Engineer: What is the target, and where is the binder placed on it?

Analyst: It is a Staphylococcus protein containing a helix-turn-helix type 11 domain. The site is mostly helical, lined with aliphatic and aromatic side chains. Every structure and every effect on binding described here is computed, not measured.

Engineer: The target sequence is: MNQPYRLLSIYTDLILGREVNKVYVANEWGVSCRTIQRDIAHIRNYMHESEEWHILDNPVIYDHETDSYYLNNDITENRNYYFDHAIKMIMKNKND

The starting design, a three-helix minibinder, is: SSFIELLFLAAFIIAGAYNLYKKAGEDEEETVSAMNAEFASYDTEEEVEKTAKKYAEKARKKLEKLS

Predicted structure:
């Protein structure tokens, strides 16, 4: 029940350019750090399979010094393109 | 799965709304929290898809007003 919402929240923070601290998020959701690692793996898998993201090398970067995840700079620099593309995909599905 | 995929696409809509509200000076954190909570309240692909299309249409209309 909480996994889909947790995934949505973490991914939203990442694409907004926020740094996602592993321990802080684990405590926020009342889950283990291993669960957060699995969530990040889920997000990485989605991005590798997604038509929008599949060309990116290592889309979610982990910083050992801060124990935090953040999006690759290439995604950050192309943020507007990905937002416009996602809106078009959702609107295209509306017409289908 | 389609459900998780729709949630990831919904995150782009939330991010778009955040950027628009930030430019307007509104409380963007409350907006992100509210949208995340709404999507989390749904258990079916149909509900999530309908809500994603609703917010995509709102975002498109807001962009037109700003132009």
């Amino acid at each position: 029940m909480n996994q889909p919402y947790r995934l949505l929240s973490i991914y939203t923070d990442l694409i907004l350019g926020r740094e996602v601290n592993k321990v802080y998020v684990a405590n926020e959701w009342g889950v283990s750090c291993r669960t957060i690692q699995r969530d990040i793996a889920h997000i990485r898998n989605y991005m590798h399979e997604s038509e929008e993201w599949h060309i990116l090398d290592n889309p979610v970067i982990y910083d050992h010094e801060t124990d935090s995840y953040y999006l690759n700079n290439d995604i950050t620099e192309n943020r507007n393109y990905y937002f416009d593309h996602a809106i078009k995909m959702i609107m295209k599905n509306k017409n289908d | 799965s389609s459900f998780i995929e729709l949630l990831f696409l919904a995150a782009f809509i939330i991010a778009g709304a955040y950027n628009l509200y930030k430019k307007a000076g509104e409380d963007e954190e409350e907006t992100v929290s509210a949208m995340n909570a709404e999507f989390a309240s749904y258990d079916t692909e149909e509900e999530v898809e309908k809500t994603a299309k609703k917010y995509a249409e709102k975002a498109r209309k807001k962009l037109e007003k700003l132009s």

What comes of changing binder Phe12 to Gln and Tyr42 to His?

Analyst: The design ranks higher, and both changes stay. In helix 1, Phe12 lies against target Ile15, Trp53, Tyr82, Phe83 and Ala86. Gln12 still meets Ile15 and hydrogen bonds to target Tyr11, Tyr46 and the Tyr82 backbone, so its amide may satisfy polar groups in a greasy pocket. Loop position 42 makes no steady contact either way, though this trial cannot separate the changes.

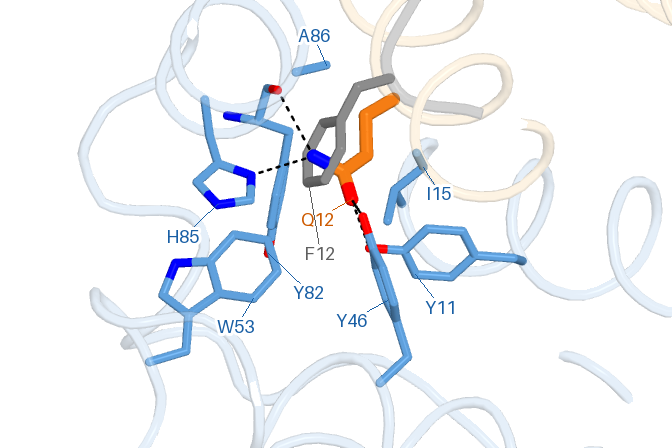
Phe12 to Gln, old side chain gray and new orange, with target residues including Tyr11, Tyr46 and Tyr82 in blue. Dashes in these pictures mark polar contacts in a single prediction; only those that persist from model to model count as bonds in the text.

Engineer: What about binder Gln12 to Ala with Ile13 to Tyr?

Analyst: That is a far poorer predicted binder, with no reliable placement on the target. Alanine cannot make the glutamine's hydrogen bonds, and tyrosine may be too large where Ile13 meets target Ala86. Either could be responsible.

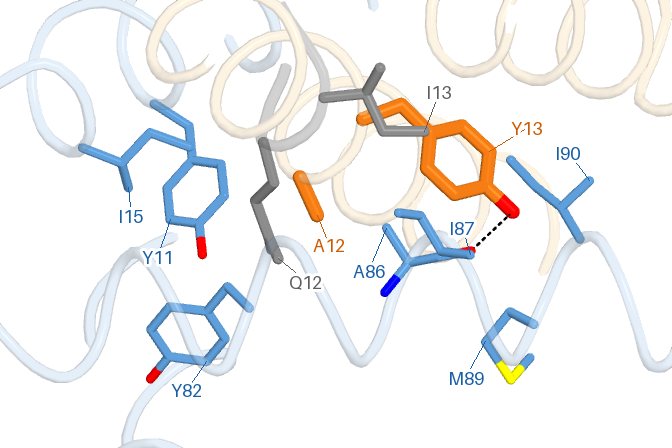
Gln12 to Ala and Ile13 to Tyr, with target Tyr11, Tyr82 and Ala86.

Engineer: And binder Phe8 to Arg?

Analyst: It ranks far lower. Phe8, in helix 1, nestles among target Leu7, Tyr11, His42, Ile43 and Tyr46. With arginine the binder's position is uncertain, probably because a charge suits this largely hydrophobic pocket badly.

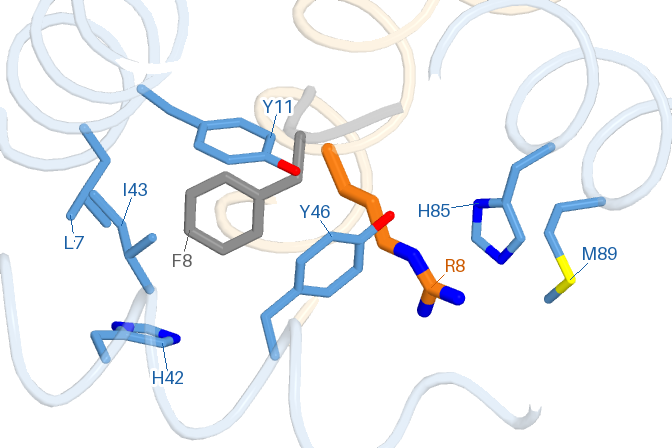
Phe8 to Arg, overlaid on the earlier pose, with target Tyr11, Ile43 and Tyr46.

Engineer: How does binder Ala15 to Glu fare?

Analyst: It falls far below the best design so far. The helix 1 alanine rests against target Ile15 and Leu16, where a longer, charged side chain likely fits poorly. No dependable complex emerges.

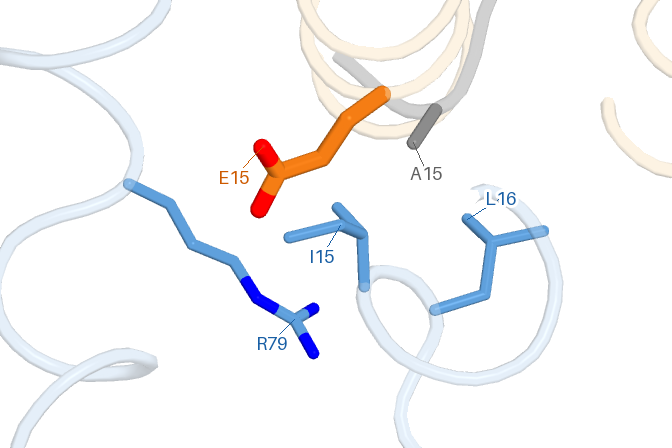
Ala15 to Glu, with target Ile15, Leu16 and Arg79.

Engineer: Suppose binder Glu5 goes to Pro and Leu7 to Phe?

Analyst: The pair ranks much lower, without a clear binding arrangement. Glu5 only grazes target Tyr46, while Leu7 covers target Pro4. Proline could disturb helix 1, or phenylalanine could crowd the Pro4 contact.

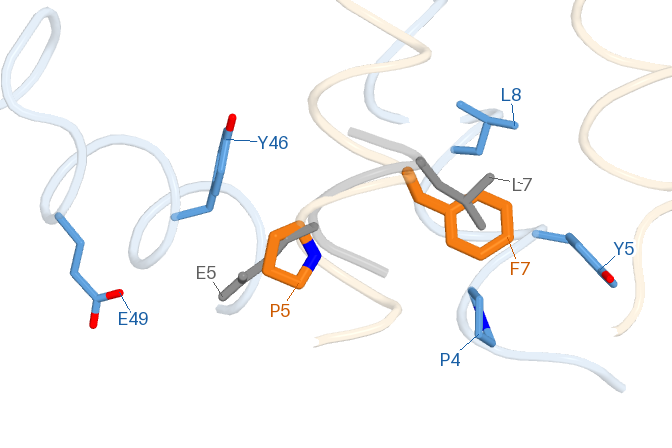
Glu5 to Pro and Leu7 to Phe, with target Pro4, Leu8 and Tyr46.

Engineer: What if binder Phe8 to Arg comes with Ala17 to Val?

Analyst: The result is a far poorer predicted binder that cannot be placed with confidence. Ala17 only brushes target Phe83. Arg8 alone already brings a large drop, so this says little about valine.

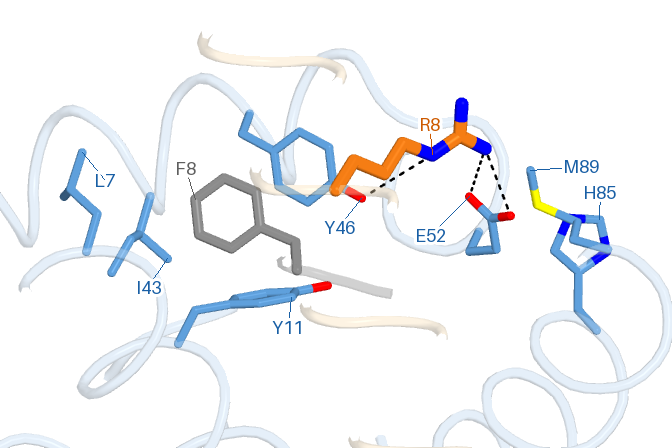
Phe8 to Arg, with target Leu7, Tyr11 and Tyr46.

Engineer: What does binder Leu63 to Lys do?

Analyst: It makes a better predicted binder and is carried forward. Leu63, in helix 3, has no steady partner, whereas lysine forms a salt bridge with target Asp84, plausibly the source of the gain. Binder Leu20 and Ala56 also pick up target Phe83 and Ile90, respectively, though helix 2 loses some packing.

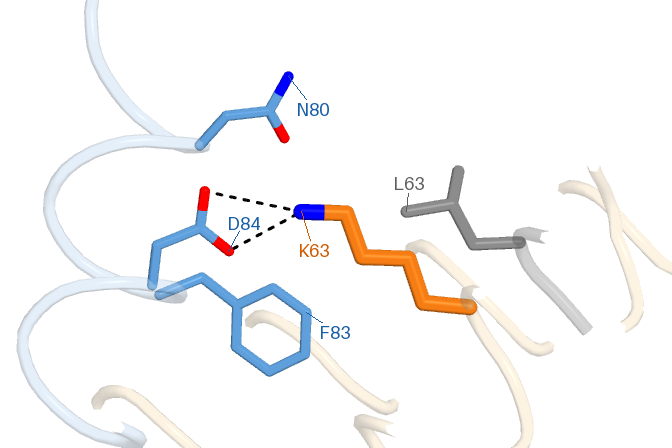
Leu63 to Lys, with target Asn80, Phe83 and Asp84.

Engineer: And binder Ala17 to Leu?

Analyst: This ranks higher and is kept. Either helix 1 residue merely skims target Phe83, so direct contact does not explain it. Elsewhere, binder Val32 regains target Leu16, and binder Ala59 and Lys63 reach target Ile87 and Phe83. Leucine may adjust how the binder's helices sit together.

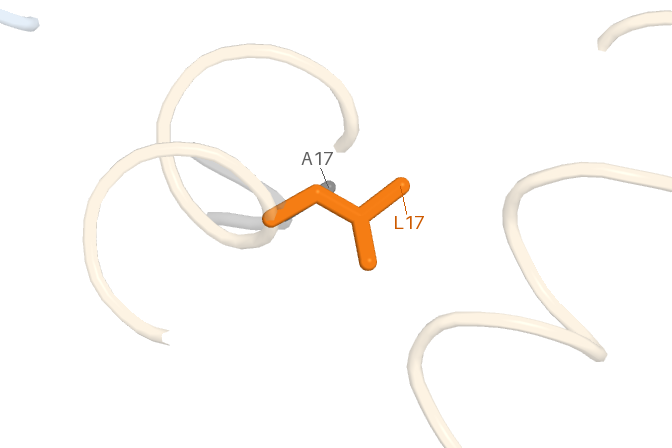
Ala17 to Leu, with no target residue near enough to draw.

Engineer: How about binder Asn36 to Asp with Arg60 to Ser?

Analyst: They rank far lower, leaving the complex unresolved. Asn36 lightly touches target Leu8 and Thr12, as Arg60 does target Ile87. Such slight contacts explain little, although a negative charge beside Leu8 may be costly.

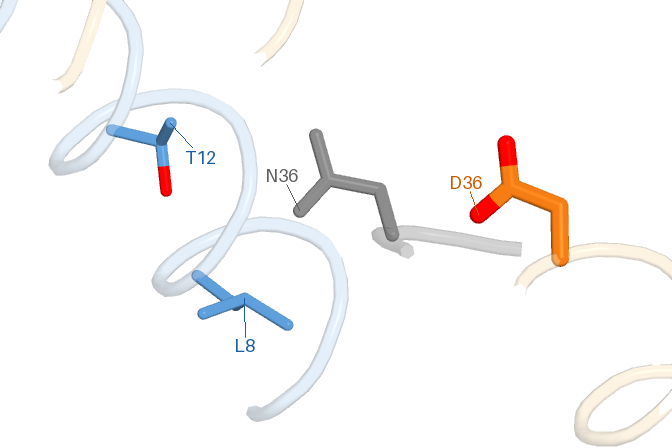
Asn36 to Asp, overlaid on the earlier pose, with target Leu8 and Thr12.

Engineer: What follows from binder Ala11 to His?

Analyst: A much poorer predicted binder. Ala11 tucks against target Tyr11 and Thr12. Histidine trades Thr12 for target Leu8, and binder Phe3, Ile4 and Leu7 all lose target Pro4. The ring probably levers the start of helix 1 away.

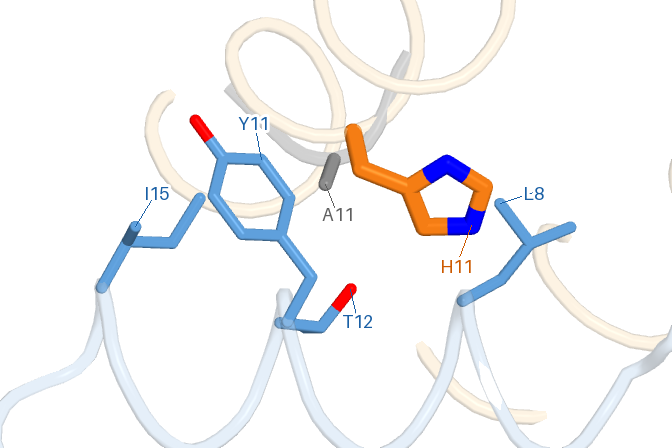
Ala11 to His, with target Leu8, Tyr11 and Thr12.

Engineer: And binder Ala15 to Tyr?

Analyst: It ranks far lower. Tyrosine keeps target Ile15 and Leu16 and adds a hydrogen bond to target Arg79, but binder Phe8 loses target Leu7 and binder Gln12 loses target Tyr82. The bulk seems to unseat neighbouring contacts.

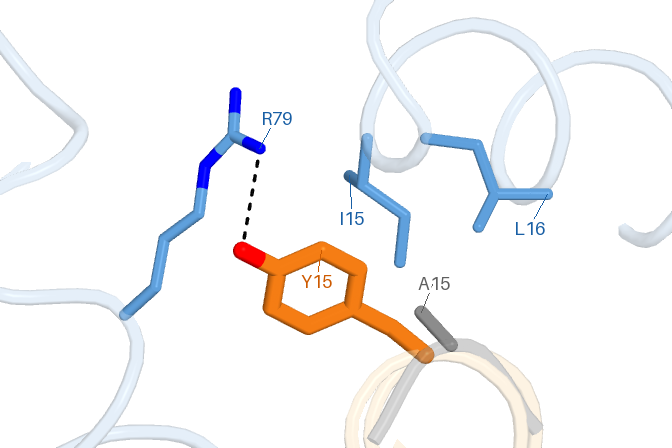
Ala15 to Tyr, with target Ile15, Leu16 and Arg79.

Engineer: What about binder Ile13 to Lys with Glu57 to Arg?

Analyst: Together they give a far poorer predicted binder. Ile13 fits among target Phe83, Ala86, Ile87 and Ile90. Lysine retains only Ile90 while forming a salt bridge with target Glu52, and Arg57 loses the glutamate's faint contact with target Met91. Lost hydrophobic packing is the likelier cause, but neither change is isolated.

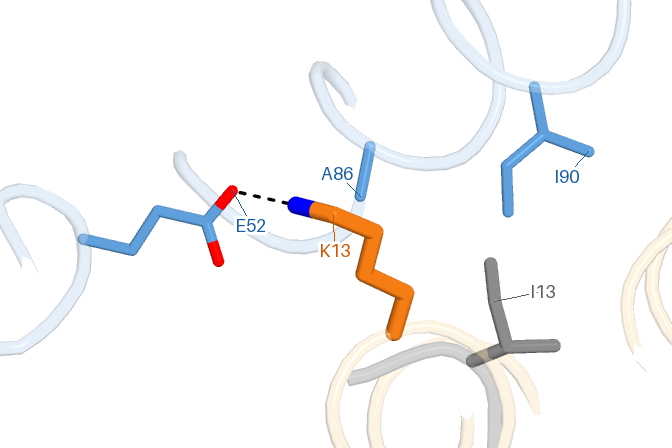
Ile13 to Lys, the old binder overlaid on the new pose, with target Glu52, Ala86 and Ile90.

Engineer: What happens on reverting binder Gln12 to Phe?

Analyst: The design ranks much lower and has no trustworthy pose. Gln12 here hydrogen bonds to target Tyr11 and touches Ile15, Tyr82 and Ala86. Phenylalanine cannot make that bond, and this lone change supports the glutamine's importance.

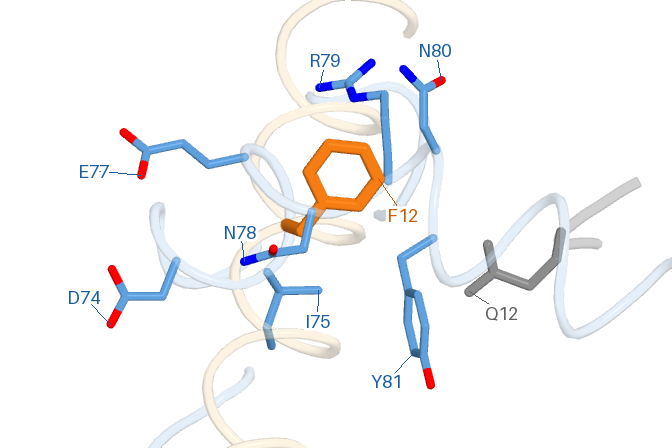
Gln12 to Phe, overlaid on the earlier pose, with target residues including Ile75, Arg79 and Tyr81.

Engineer: And binder Phe8 to Lys with Ala15 to Glu?

Analyst: That ranks far lower. Lys8 hydrogen bonds to target Tyr46 but gives up the ring's contacts with Leu7, Tyr11 and Ile43. Glu15 keeps the alanine's partners and pairs with target Arg79, while binder Gln12 loses its hydrogen bond. The new polar contacts apparently cannot repay those losses.

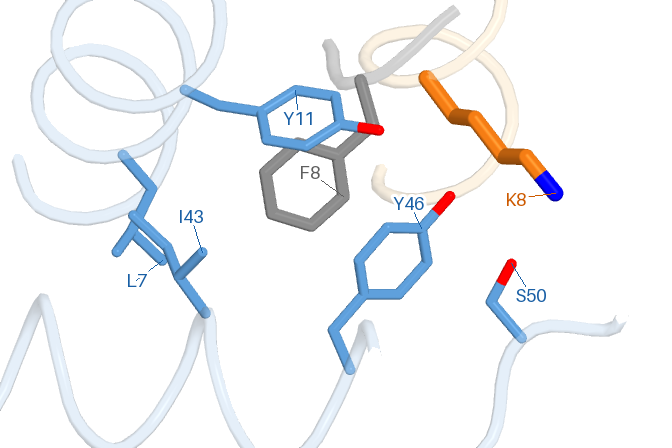
Phe8 to Lys, with target Leu7, Tyr11, Ile43 and Tyr46.

Engineer: How do binder Tyr18 to Phe and Val32 to Tyr compare?

Analyst: They rank about level with the best design so far and are not kept. Both positions still meet target Leu16. Tyr32, in helix 2, adds target Thr12 and a hydrogen bond to Asp13, perhaps worth little when water competes for it.

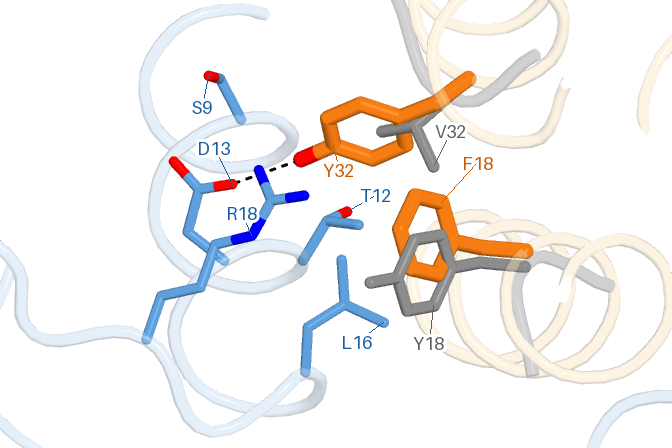
Tyr18 to Phe and Val32 to Tyr, with target Thr12, Asp13 and Leu16.

Engineer: What about binder Asn36 to Leu with Glu57 to Lys?

Analyst: That is a better predicted binder, and both changes stay. Glancing contacts become firmer ones: Leu36 in helix 2 settles against target Leu8 and Ser9, and Lys57 in helix 3 against target Met91. Both offer more hydrocarbon to nonpolar neighbours, so either may contribute.

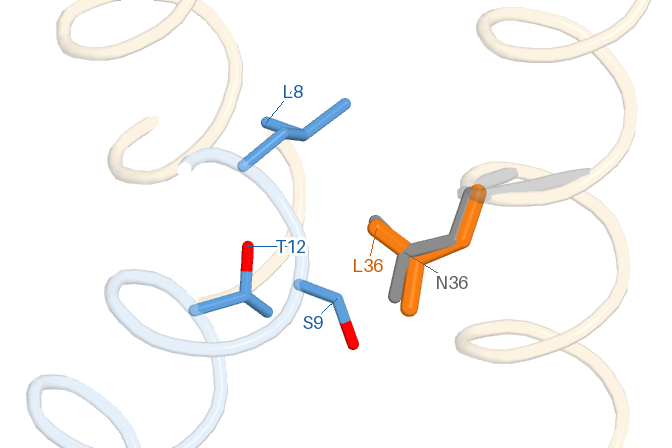
Asn36 to Leu, with target Leu8, Ser9 and Thr12.

Engineer: And binder Ala11 to Met?

Analyst: It ranks lower. Like histidine, methionine keeps target Tyr11 but swaps Thr12 for Leu8, and binder Phe3 and Leu7 lose target Pro4. Even a flexible side chain appears too big here.

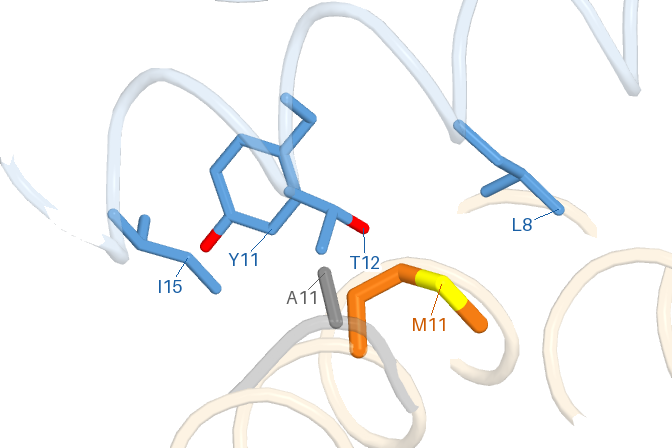
Ala11 to Met, with target Leu8, Tyr11 and Thr12.

Engineer: Which design is best overall?

Analyst: The one carrying Phe12 to Gln, Ala17 to Leu, Asn36 to Leu, Tyr42 to His, Glu57 to Lys and Leu63 to Lys. It ranks far above the start, with a confidently predicted interface. Its sequence is: SSFIELLFLAAQIIAGLYNLYKKAGEDEEETVSAMLAEFASHDTEEEVEKTAKKYAKKARKKKEKLS

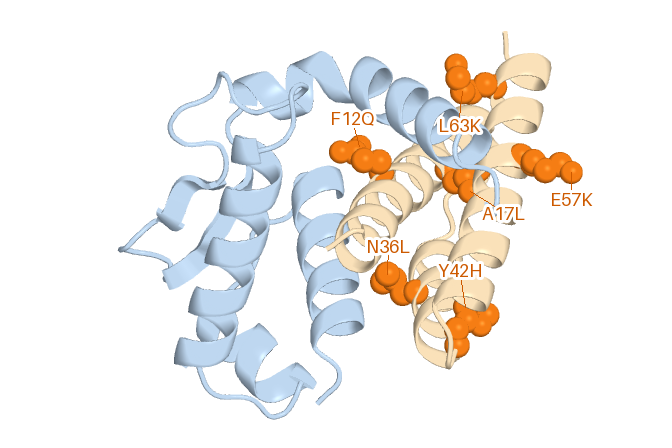
The final complex, target pale blue and binder pale orange, with changed side chains as orange spheres.

Engineer: What does this target want from a binder?

Analyst: The predictions favor a mostly hydrophobic helix 1 carrying the interface: an aromatic Phe8 among target Tyr11, Ile43 and Tyr46, an aliphatic Ile13 against target Ala86 and Ile90, and a polar Gln12 hydrogen bonding to target Tyr11. Binder positions 11 and 15 do best as small alanines.

Around that core, they favor binder Leu17, a positive Lys63 opposite target Asp84, and Leu36 with Lys57, supported only as a pair. They disfavor bulk at binder positions 11 and 15, charge at 8, 15 and probably 13, and new polar contacts bought at the cost of core packing.